Researcher: The target is a Siphovirus-type tail component C-terminal domain-containing protein from Veillonella seminalis.

Target sequence: MEVTKAPMVVHNLGSVDTPMTFRLIPKKEMPAVTIWHEEMKKHMKLSDALLIAPRMAMVNTKEGTVWRDEANSINTFSGQFLSAVPGKNTFFYTGGAGRIEISFTNRWFL

Starting antibody Fv, numbered sequentially along each chain: VH: EVQLVESGGGLVQPGGSLRLSCAASGFTVSSLYMHWVRQSPGKGLEWVARIYLSYGSTRYADSVKGRFTISADTSKNTAYLQMNSLRAEDTAIYYCSRVNLPDNPGMDYWGQGTLVTVSS VL: DIQMTQSPILLSASVGDRVTITCRASQDISDNLAWYQQRTNGSPRLLIYSASNLQSGVPSRFSGSRSGTDFTLTISSLQPEDIADYYCQQSEDSPKTFGAGTKVEIK

Co-folded model of the target and the binder:
Amino acid sequence: MEVTKAPMVVHNLGSVDTPMTFRLIPKKEMPAVTIWHEEMKKHMKLSDALLIAPRMAMVNTKEGTVWRDEANSINTFSGQFLSAVPGKNTFFYTGGAGRIEISFTNRWFL
Amino acid sequence: EVQLVESGGGLVQPGGSLRLSCAASGFTVSSLYMHWVRQSPGKGLEWVARIYLSYGSTRYADSVKGRFTISADTSKNTAYLQMNSLRAEDTAIYYCSRVNLPDNPGMDYWGQGTLVTVSS
Amino acid sequence: DIQMTQSPILLSASVGDRVTITCRASQDISDNLAWYQQRTNGSPRLLIYSASNLQSGVPSRFSGSRSGTDFTLTISSLQPEDIADYYCQQSEDSPKTFGAGTKVEIK
Repeated sequence: MEVTKAPMVVHNLGSVDTPMTFRLIPKKEMPAVTIWHEEMKKHMKLSDALLIAPRMAMVNTKEGTVWRDEANSINTFSGQFLSAVPGKNTFFYTGGAGRIEISFTNRWFL
Repeated sequence: EVQLVESGGGLVQPGGSLRLSCAASGFTVSSLYMHWVRQSPGKGLEWVARIYLSYGSTRYADSVKGRFTISADTSKNTAYLQMNSLRAEDTAIYYCSRVNLPDNPGMDYWGQGTLVTVSS
Repeated sequence: DIQMTQSPILLSASVGDRVTITCRASQDISDNLAWYQQRTNGSPRLLIYSASNLQSGVPSRFSGSRSGTDFTLTISSLQPEDIADYYCQQSEDSPKTFGAGTKVEIK
């Protein structure tokens, strides 16, 4: 699932919070990206002057990792690793033209 | 079991072309970084190219840009290196390898290598 | 490009010796460094990733460390099967670059 610069709404059809993967794909650069989760009132921030096209960053909130291409760039991260809560999830981002792609798997409380 | 097997090496004249193949088993090439690395007595180990097929993202060493093309065919689970306008300095053993992020940023599996000789 | 300066080029030691090999990066690469072993007629084999993490299946006598831009591979007690060439490799930026290698041999 891809996220553009406009707000994106995704639905977790499961019954529990699930971790997510975010791919940050700059058009030119994304040196200070903030991703806001409206329902949680929490954010993630990547401060990386090297996040310049054609490089991309991947944030894995299950493992708590950040990679700029094949370089470990966890030192660029601040805020909280975001999850998709059950129901509606609304994301905004700032910090550069480009694309943010989101993926997650529904999970169920038993 | 994860395996990588290179093929397609051989003797070629300067200016000629070869296509190397890297057949993968035990994983799908579409979800990882696939790399070509070559080794010669004069230059040691030299990174050549990589592909991350999920976004069609490719990168090349300056020494091969415009002459070499890395690609992959997911239906055959195989990565390729098309080498055109070959030069004597391209003579090397060519290895393919993978990087599986976020698990491991190292090249954790390598093929056996295939020899490319560009004779003058 | 990031240059990796590896030393020594040749290392002769006895079985049981503690062996150290160093690489220096030409700029900060954080922990984005790997170590590889290559035996005669073999392919490179990953030993250490992220500067200090031991790859699965690699004997615990191998270890890696970092001090700034200086990286060290240590073999705590050299074994006959450790006769090989050893290479460092940075993954901070493209092109990925390798050290020139260290040949380890038994006296």

Modeller: The structures and outcomes we discuss are model predictions, plausible but untested by experiment.

Researcher: What does heavy-chain P102K with light-chain S91R do?

Modeller: The variant ranks better and becomes the template. In CDR-L3, S91 only grazes target E70 and A71, whereas the longer, positive arginine forms a salt bridge with E70. In CDR-H3, P102 rests against target T65, and lysine makes no lasting contact. The new charge pair may explain the gain, but neither mutation is seen alone.

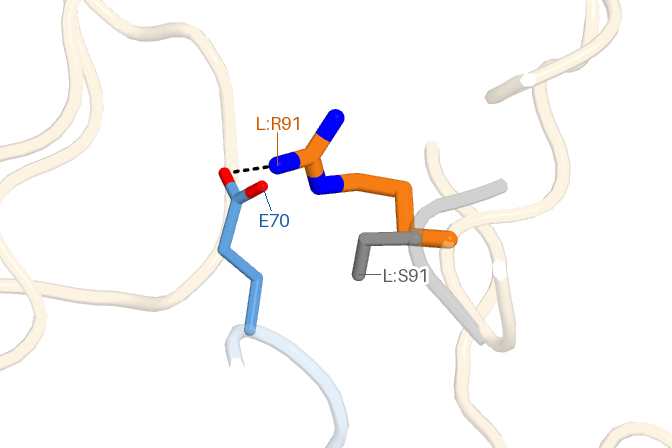
Light-chain S91R beside target E70, with the old side chain gray, the new one orange and target residues blue. Here and below, any dashes link polar atoms that lie close in one sampled model; some don't hold up in repeat predictions, and the text doesn't count them.

Researcher: And heavy-chain Y33Q with light-chain E92D?

Modeller: This pair ranks far worse, and the model cannot place the antibody reliably. In the template, the ring of Y33 in CDR-H1 lies against target D69 and E70, while E92 in CDR-L3 pairs with target R68. Glutamine gives up the flat aromatic surface, and aspartate keeps the charge with less reach. Either could matter.

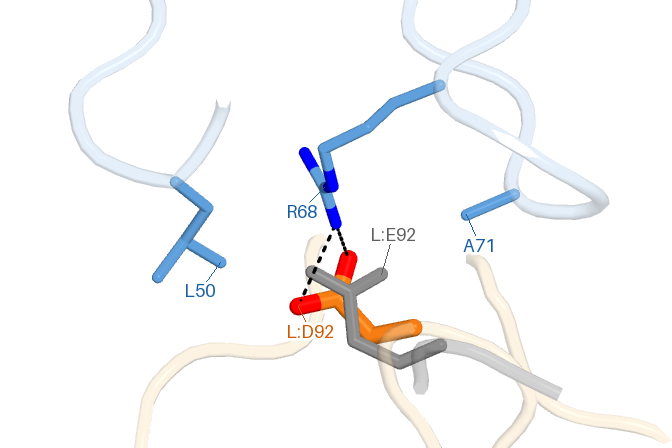
Light-chain E92D with target L50, R68 and A71.

Researcher: How about heavy-chain L101Q with light-chain N32T?

Modeller: Predicted binding is much weaker, again with no dependable binding mode. L101 in CDR-H3 covers target W67 and E70, and polar glutamine is probably a poorer partner for tryptophan. N32 in CDR-L1 touches target A71 and hydrogen-bonds to the backbone of N72, which the shorter, branched threonine may not reach.

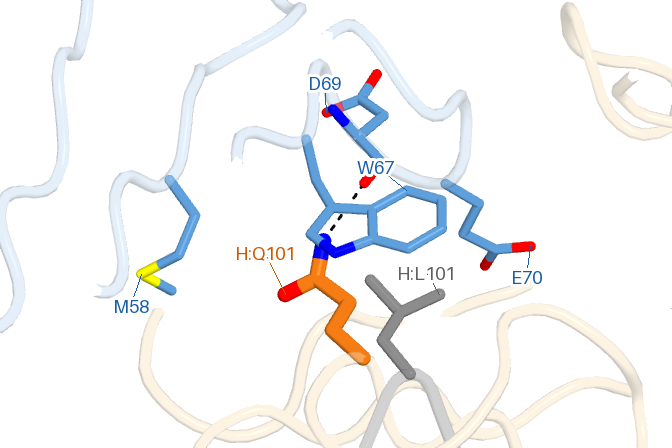
Heavy-chain L101Q with target M58, W67, D69 and E70.

Researcher: What happens with heavy-chain Y55F and light-chain K96E?

Modeller: They are predicted to diminish binding sharply, leaving the complex uncertain. Y55 in CDR-H2 sits against target R23, I25 and M56, and phenylalanine retains its ring. K96 in CDR-L3 forms a salt bridge with target E70, so glutamate would turn attraction into repulsion. That reversal is the likelier cause.

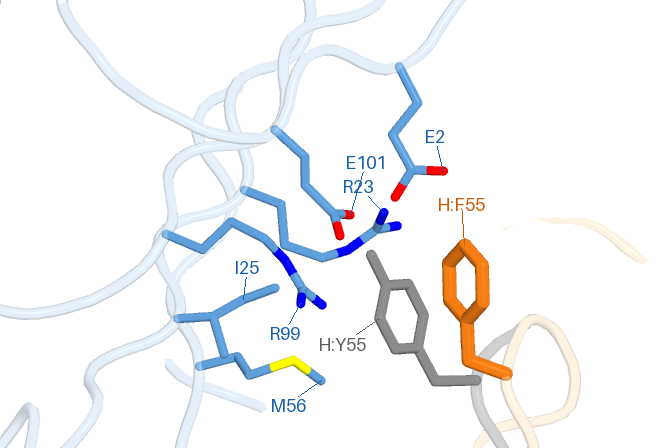
Heavy-chain Y55F, laid onto the template's pose, near target R23, I25, M56, R99 and E101.

Researcher: What about light-chain R91Y/S94Y?

Modeller: This variant is predicted to bind more tightly and is the new template, with heavy-chain K102 retained. Y91 gives up the salt bridge and only brushes target E70 and A71. Nearby in CDR-L3, where S94 had no stable contact, tyrosine lies against target D69 and E70 and hydrogen-bonds to E70. Heavy-chain Y33 loses its contact with D69, and heavy-chain R50 its bridge to E70. A ring offering both surface and a hydroxyl seems to outweigh those losses.

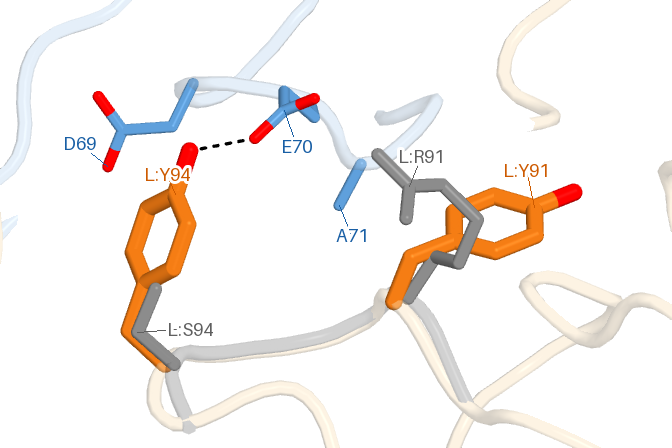
Light-chain R91Y/S94Y with target D69, E70 and A71.

Researcher: How does light-chain N32I/Y91L fare?

Modeller: It ranks far below the template, and no trustworthy pose emerges. Isoleucine has no polar group to replace the hydrogen bond from N32 to the target's N72 backbone. Y91 has little contact to lose, so position 32 is the stronger suspect.

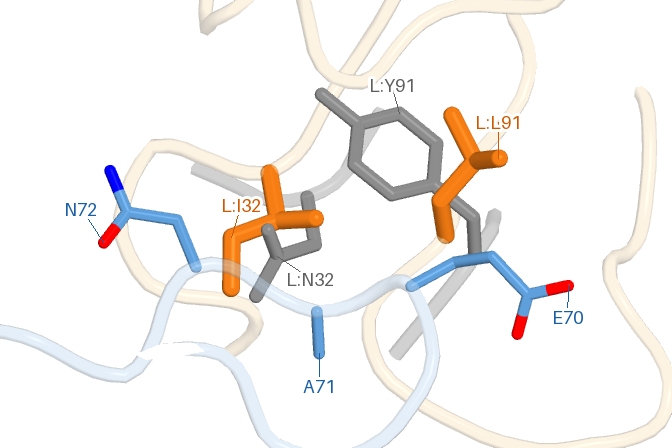
Light-chain N32I/Y91L with target E70, A71 and N72.

Researcher: And heavy-chain S57A with light-chain N32D?

Modeller: The prediction is much weaker binding, without a settled arrangement. S57 in CDR-H2 only skims target M56. Aspartate matches the shape of N32, but cannot donate a hydrogen bond and brings negative charge near the target's acidic loop. That suggests size alone is not enough at position 32.

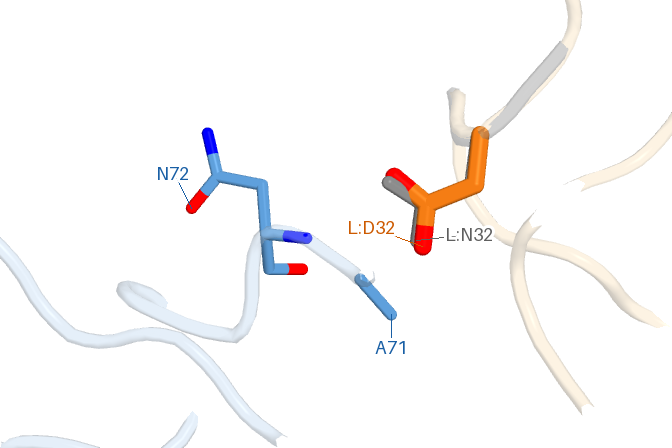
Light-chain N32D, laid onto the template's pose, with target A71 and N72.

Researcher: What comes of heavy-chain S31G/Y55F with light-chain E92Q?

Modeller: The variant ranks far worse, and its pose shifts. Position 31 in CDR-H1 has no steady contact before or after. F55 keeps target R23 but loses I25, M56 and the hydrogen bond that tyrosine makes to target R99 in this template. Neutral Q92 loses the salt bridge and backbone hydrogen bond to target R68, and light-chain Y94 no longer leans on E70. The lost charge pair is a plausible cause, but the effects cannot be separated.

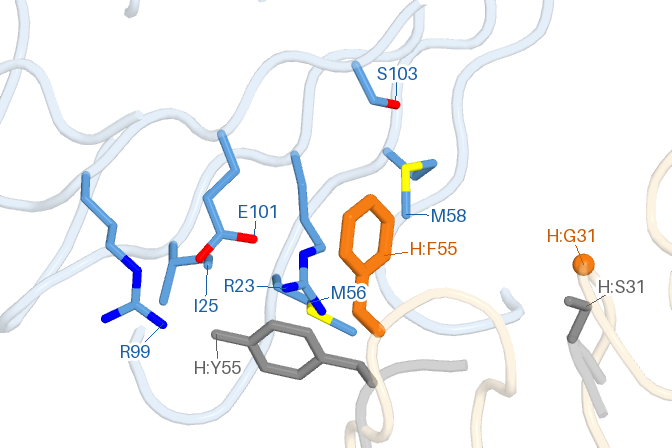
Heavy-chain S31G/Y55F near target R23, I25, M56 and R99.

Researcher: What about heavy-chain Y55M with light-chain S30T/K96L?

Modeller: Together they are predicted to diminish binding greatly. M55 still meets target R23 and M56 and adds E101, but loses I25 and the bond to R99. Position 30 in CDR-L1 stays clear of the target. Uncharged L96 loses the salt bridge to target E70, and light-chain Y94 also stops resting on that residue. Small heavy-chain gains at target D69 and P54 do not compensate, and heavy-chain R59 ends up near the like-charged target R55. Again, E70 appears to need its lysine.

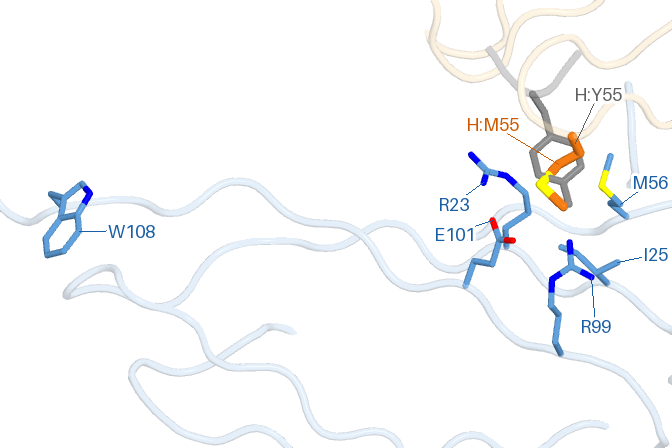
Heavy-chain Y55M near target R23, I25, M56, R99 and E101.

Researcher: And heavy-chain R59H/P105N with light-chain N32E?

Modeller: These rank much worse, and the model finds no convincing complex. R59 in CDR-H2 touches target P54 and pairs with D69, a bridge that the shorter, mostly neutral histidine is unlikely to keep. P105 in CDR-H3 offers target W67 a nonpolar ring, which asparagine lacks. E32 replaces the amide that bonds to the target's N72 backbone. Any of these could be responsible.

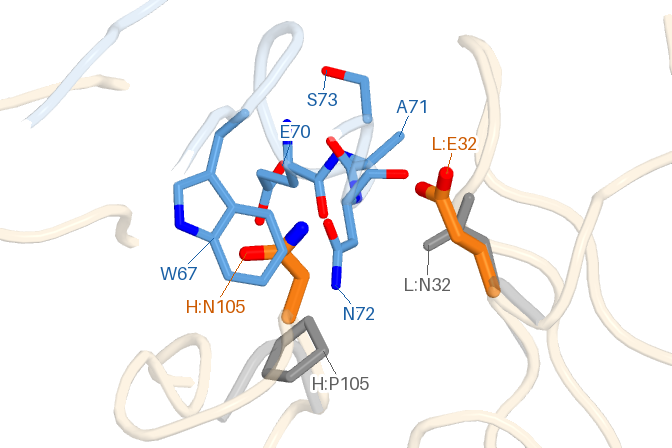
Light-chain N32E and heavy-chain P105N, laid onto the template's pose, near target W67, A71 and N72.

Researcher: How does heavy-chain R50E with light-chain S30F/Y91R do?

Modeller: It is predicted to bind far more weakly. R50 in CDR-H2 forms a salt bridge with target D69, whereas glutamate puts a negative charge beside target E70. F30 picks up target N75 and R91 regains its bridge to E70, but light-chain Y94 and K96 both lose contacts with E70. An acid here probably disrupts the groups gathered around that loop.

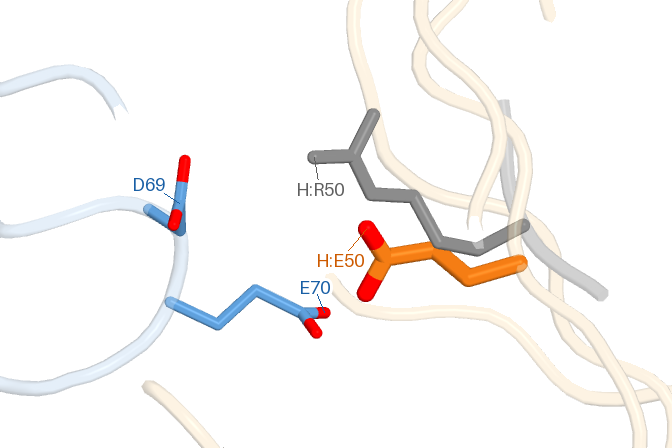
Heavy-chain R50E with target D69 and E70.

Researcher: What does heavy-chain L101I with light-chain D93E do?

Modeller: That variant ranks far worse. I101 keeps target W67 but loses E70, which heavy-chain V99 now touches. In CDR-L3, E93 preserves the salt bridge that D93 makes with target R55. Altered branching or length may strain the fit, but the contacts do not explain so large a drop.

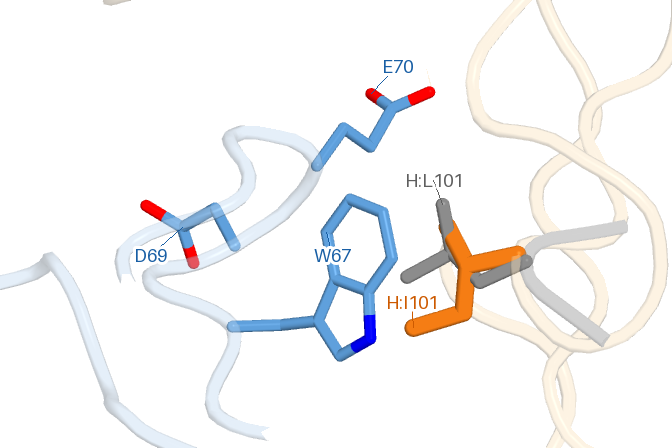
Heavy-chain L101I with target W67, D69 and E70.

Researcher: And heavy-chain Y52L with light-chain Y94S?

Modeller: Binding is predicted to be weaker. Y52 in CDR-H2 rests on target M58, while leucine only grazes R23 and M56. S94 gives up the tyrosine's contacts with target D69 and E70, including the hydrogen bond. Heavy-chain Y55 gains a bond to target E101, but heavy-chain R59 sits near the positive target R55. The loss fits a useful role for Y94, though position 52 changes too.

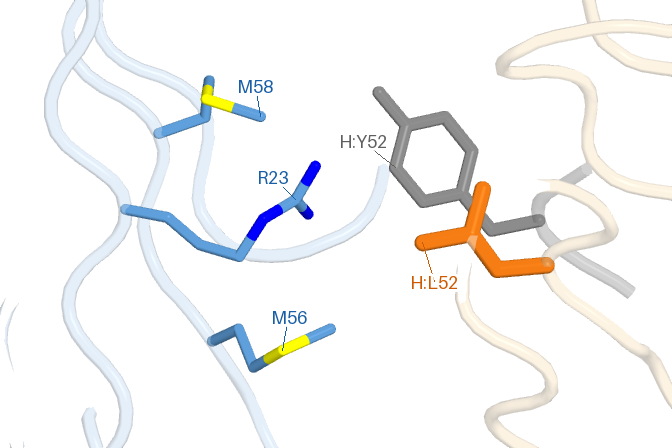
Heavy-chain Y52L with target R23, M56 and M58.

Researcher: What about heavy-chain Y52L/S57D with light-chain Y91S?

Modeller: This combination is predicted to boost binding and becomes the template. L52 trades target M58 for M56, which heavy-chain Y33 now also touches. Where S57 had little contact, aspartate forms a salt bridge with target R23, on a strand. S91, the starting residue, touches the target as lightly as Y91 did. Heavy-chain Y55 loses target M56 and R99, and heavy-chain L101 loses E70. The new bridge is a likely contributor, and leucine's success here points to Y94S as the problem in the previous variant.

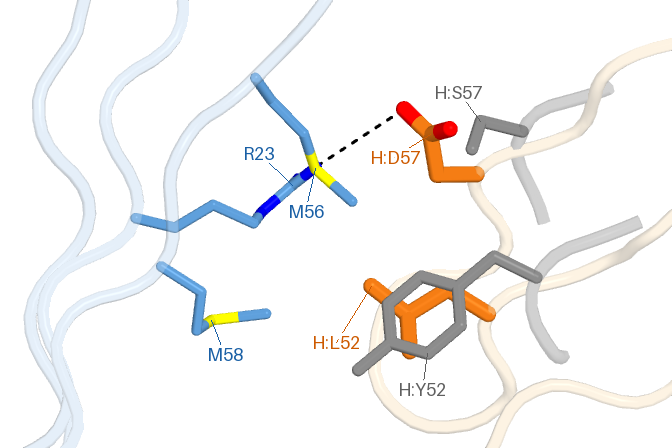
Heavy-chain Y52L/S57D with target R23, M56 and M58.

Researcher: How does heavy-chain Y55F/G56D compare?

Modeller: It ranks about the same, so the template stays. F55 lies against target R23 and M58 just as tyrosine does. Position 56 makes no lasting contact either way, and heavy-chain L52 loses target M56. The hydroxyl of Y55 seems dispensable in this template, where it no longer bonds to target R99.

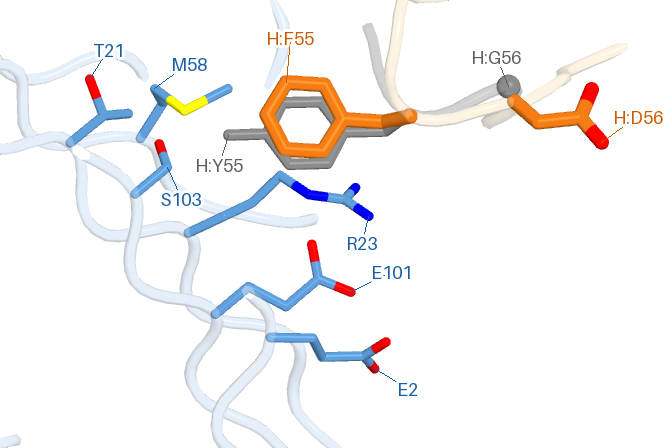
Heavy-chain Y55F/G56D near target R23, M58 and E101.

Researcher: And heavy-chain L52F/Y55A with light-chain Y94K?

Modeller: The variant is predicted to bind much more weakly. F52 spreads across target R23, M56 and M58, but the small A55 hardly reaches R23, and heavy-chain D57 loses its bridge to that arginine. K94 forms a salt bridge with target E70 in place of tyrosine's broader contact and hydrogen bond. These gains apparently cannot replace the lost rings and the bridge to R23.

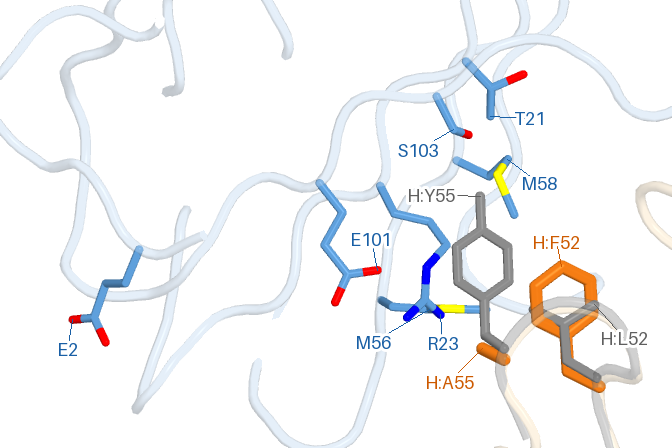
Heavy-chain L52F/Y55A near target R23, M56 and M58.

Researcher: Which design is best overall?

Modeller: It is the one with heavy-chain Y52L/S57D/P102K and light-chain S94Y, with light-chain position 91 back to serine. It ranks far better than the start, and its predicted interface is confident.

Final sequence: VH: EVQLVESGGGLVQPGGSLRLSCAASGFTVSSLYMHWVRQSPGKGLEWVARILLSYGDTRYADSVKGRFTISADTSKNTAYLQMNSLRAEDTAIYYCSRVNLKDNPGMDYWGQGTLVTVSS VL: DIQMTQSPILLSASVGDRVTITCRASQDISDNLAWYQQRTNGSPRLLIYSASNLQSGVPSRFSGSRSGTDFTLTISSLQPEDIADYYCQQSEDYPKTFGAGTKVEIK

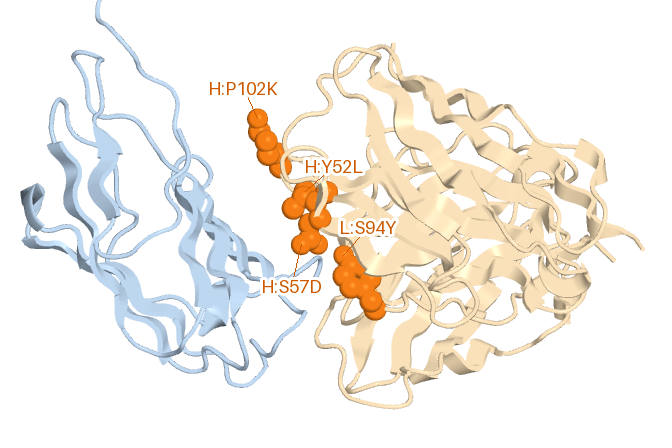
The whole final complex, with the target pale blue, the binder pale orange and side chains that differ from the start as orange spheres.

Researcher: What does this target want from a binder?

Modeller: Above all, the predictions favor positive charges and hydrogen-bond donors around the target's acidic D69 and E70. Heavy-chain R50 and R59 pair with D69, light-chain K96 pairs with E70, and heavy-chain H35 and light-chain Y94 hydrogen-bond to E70, with heavy-chain Y33 alongside. The target's arginines favor acids: heavy-chain D57 for R23, light-chain D93 for R55 and light-chain E92 for R68.

Nonpolar side chains suit the strands, with heavy-chain L101 and P105 on target W67, heavy-chain L52 on M56, and an aromatic ring at heavy-chain 55 over R23 and M58. The target's N72 backbone favors asparagine at light-chain 32, as every variant replacing it loses a reliable pose.

The predictions argue against acids at heavy-chain 50 or light-chain 96, removing the charge at light-chain 92 or 96, and assuming that similar side chains are interchangeable. Since the mutations all come in groups, each single-position preference remains an inference.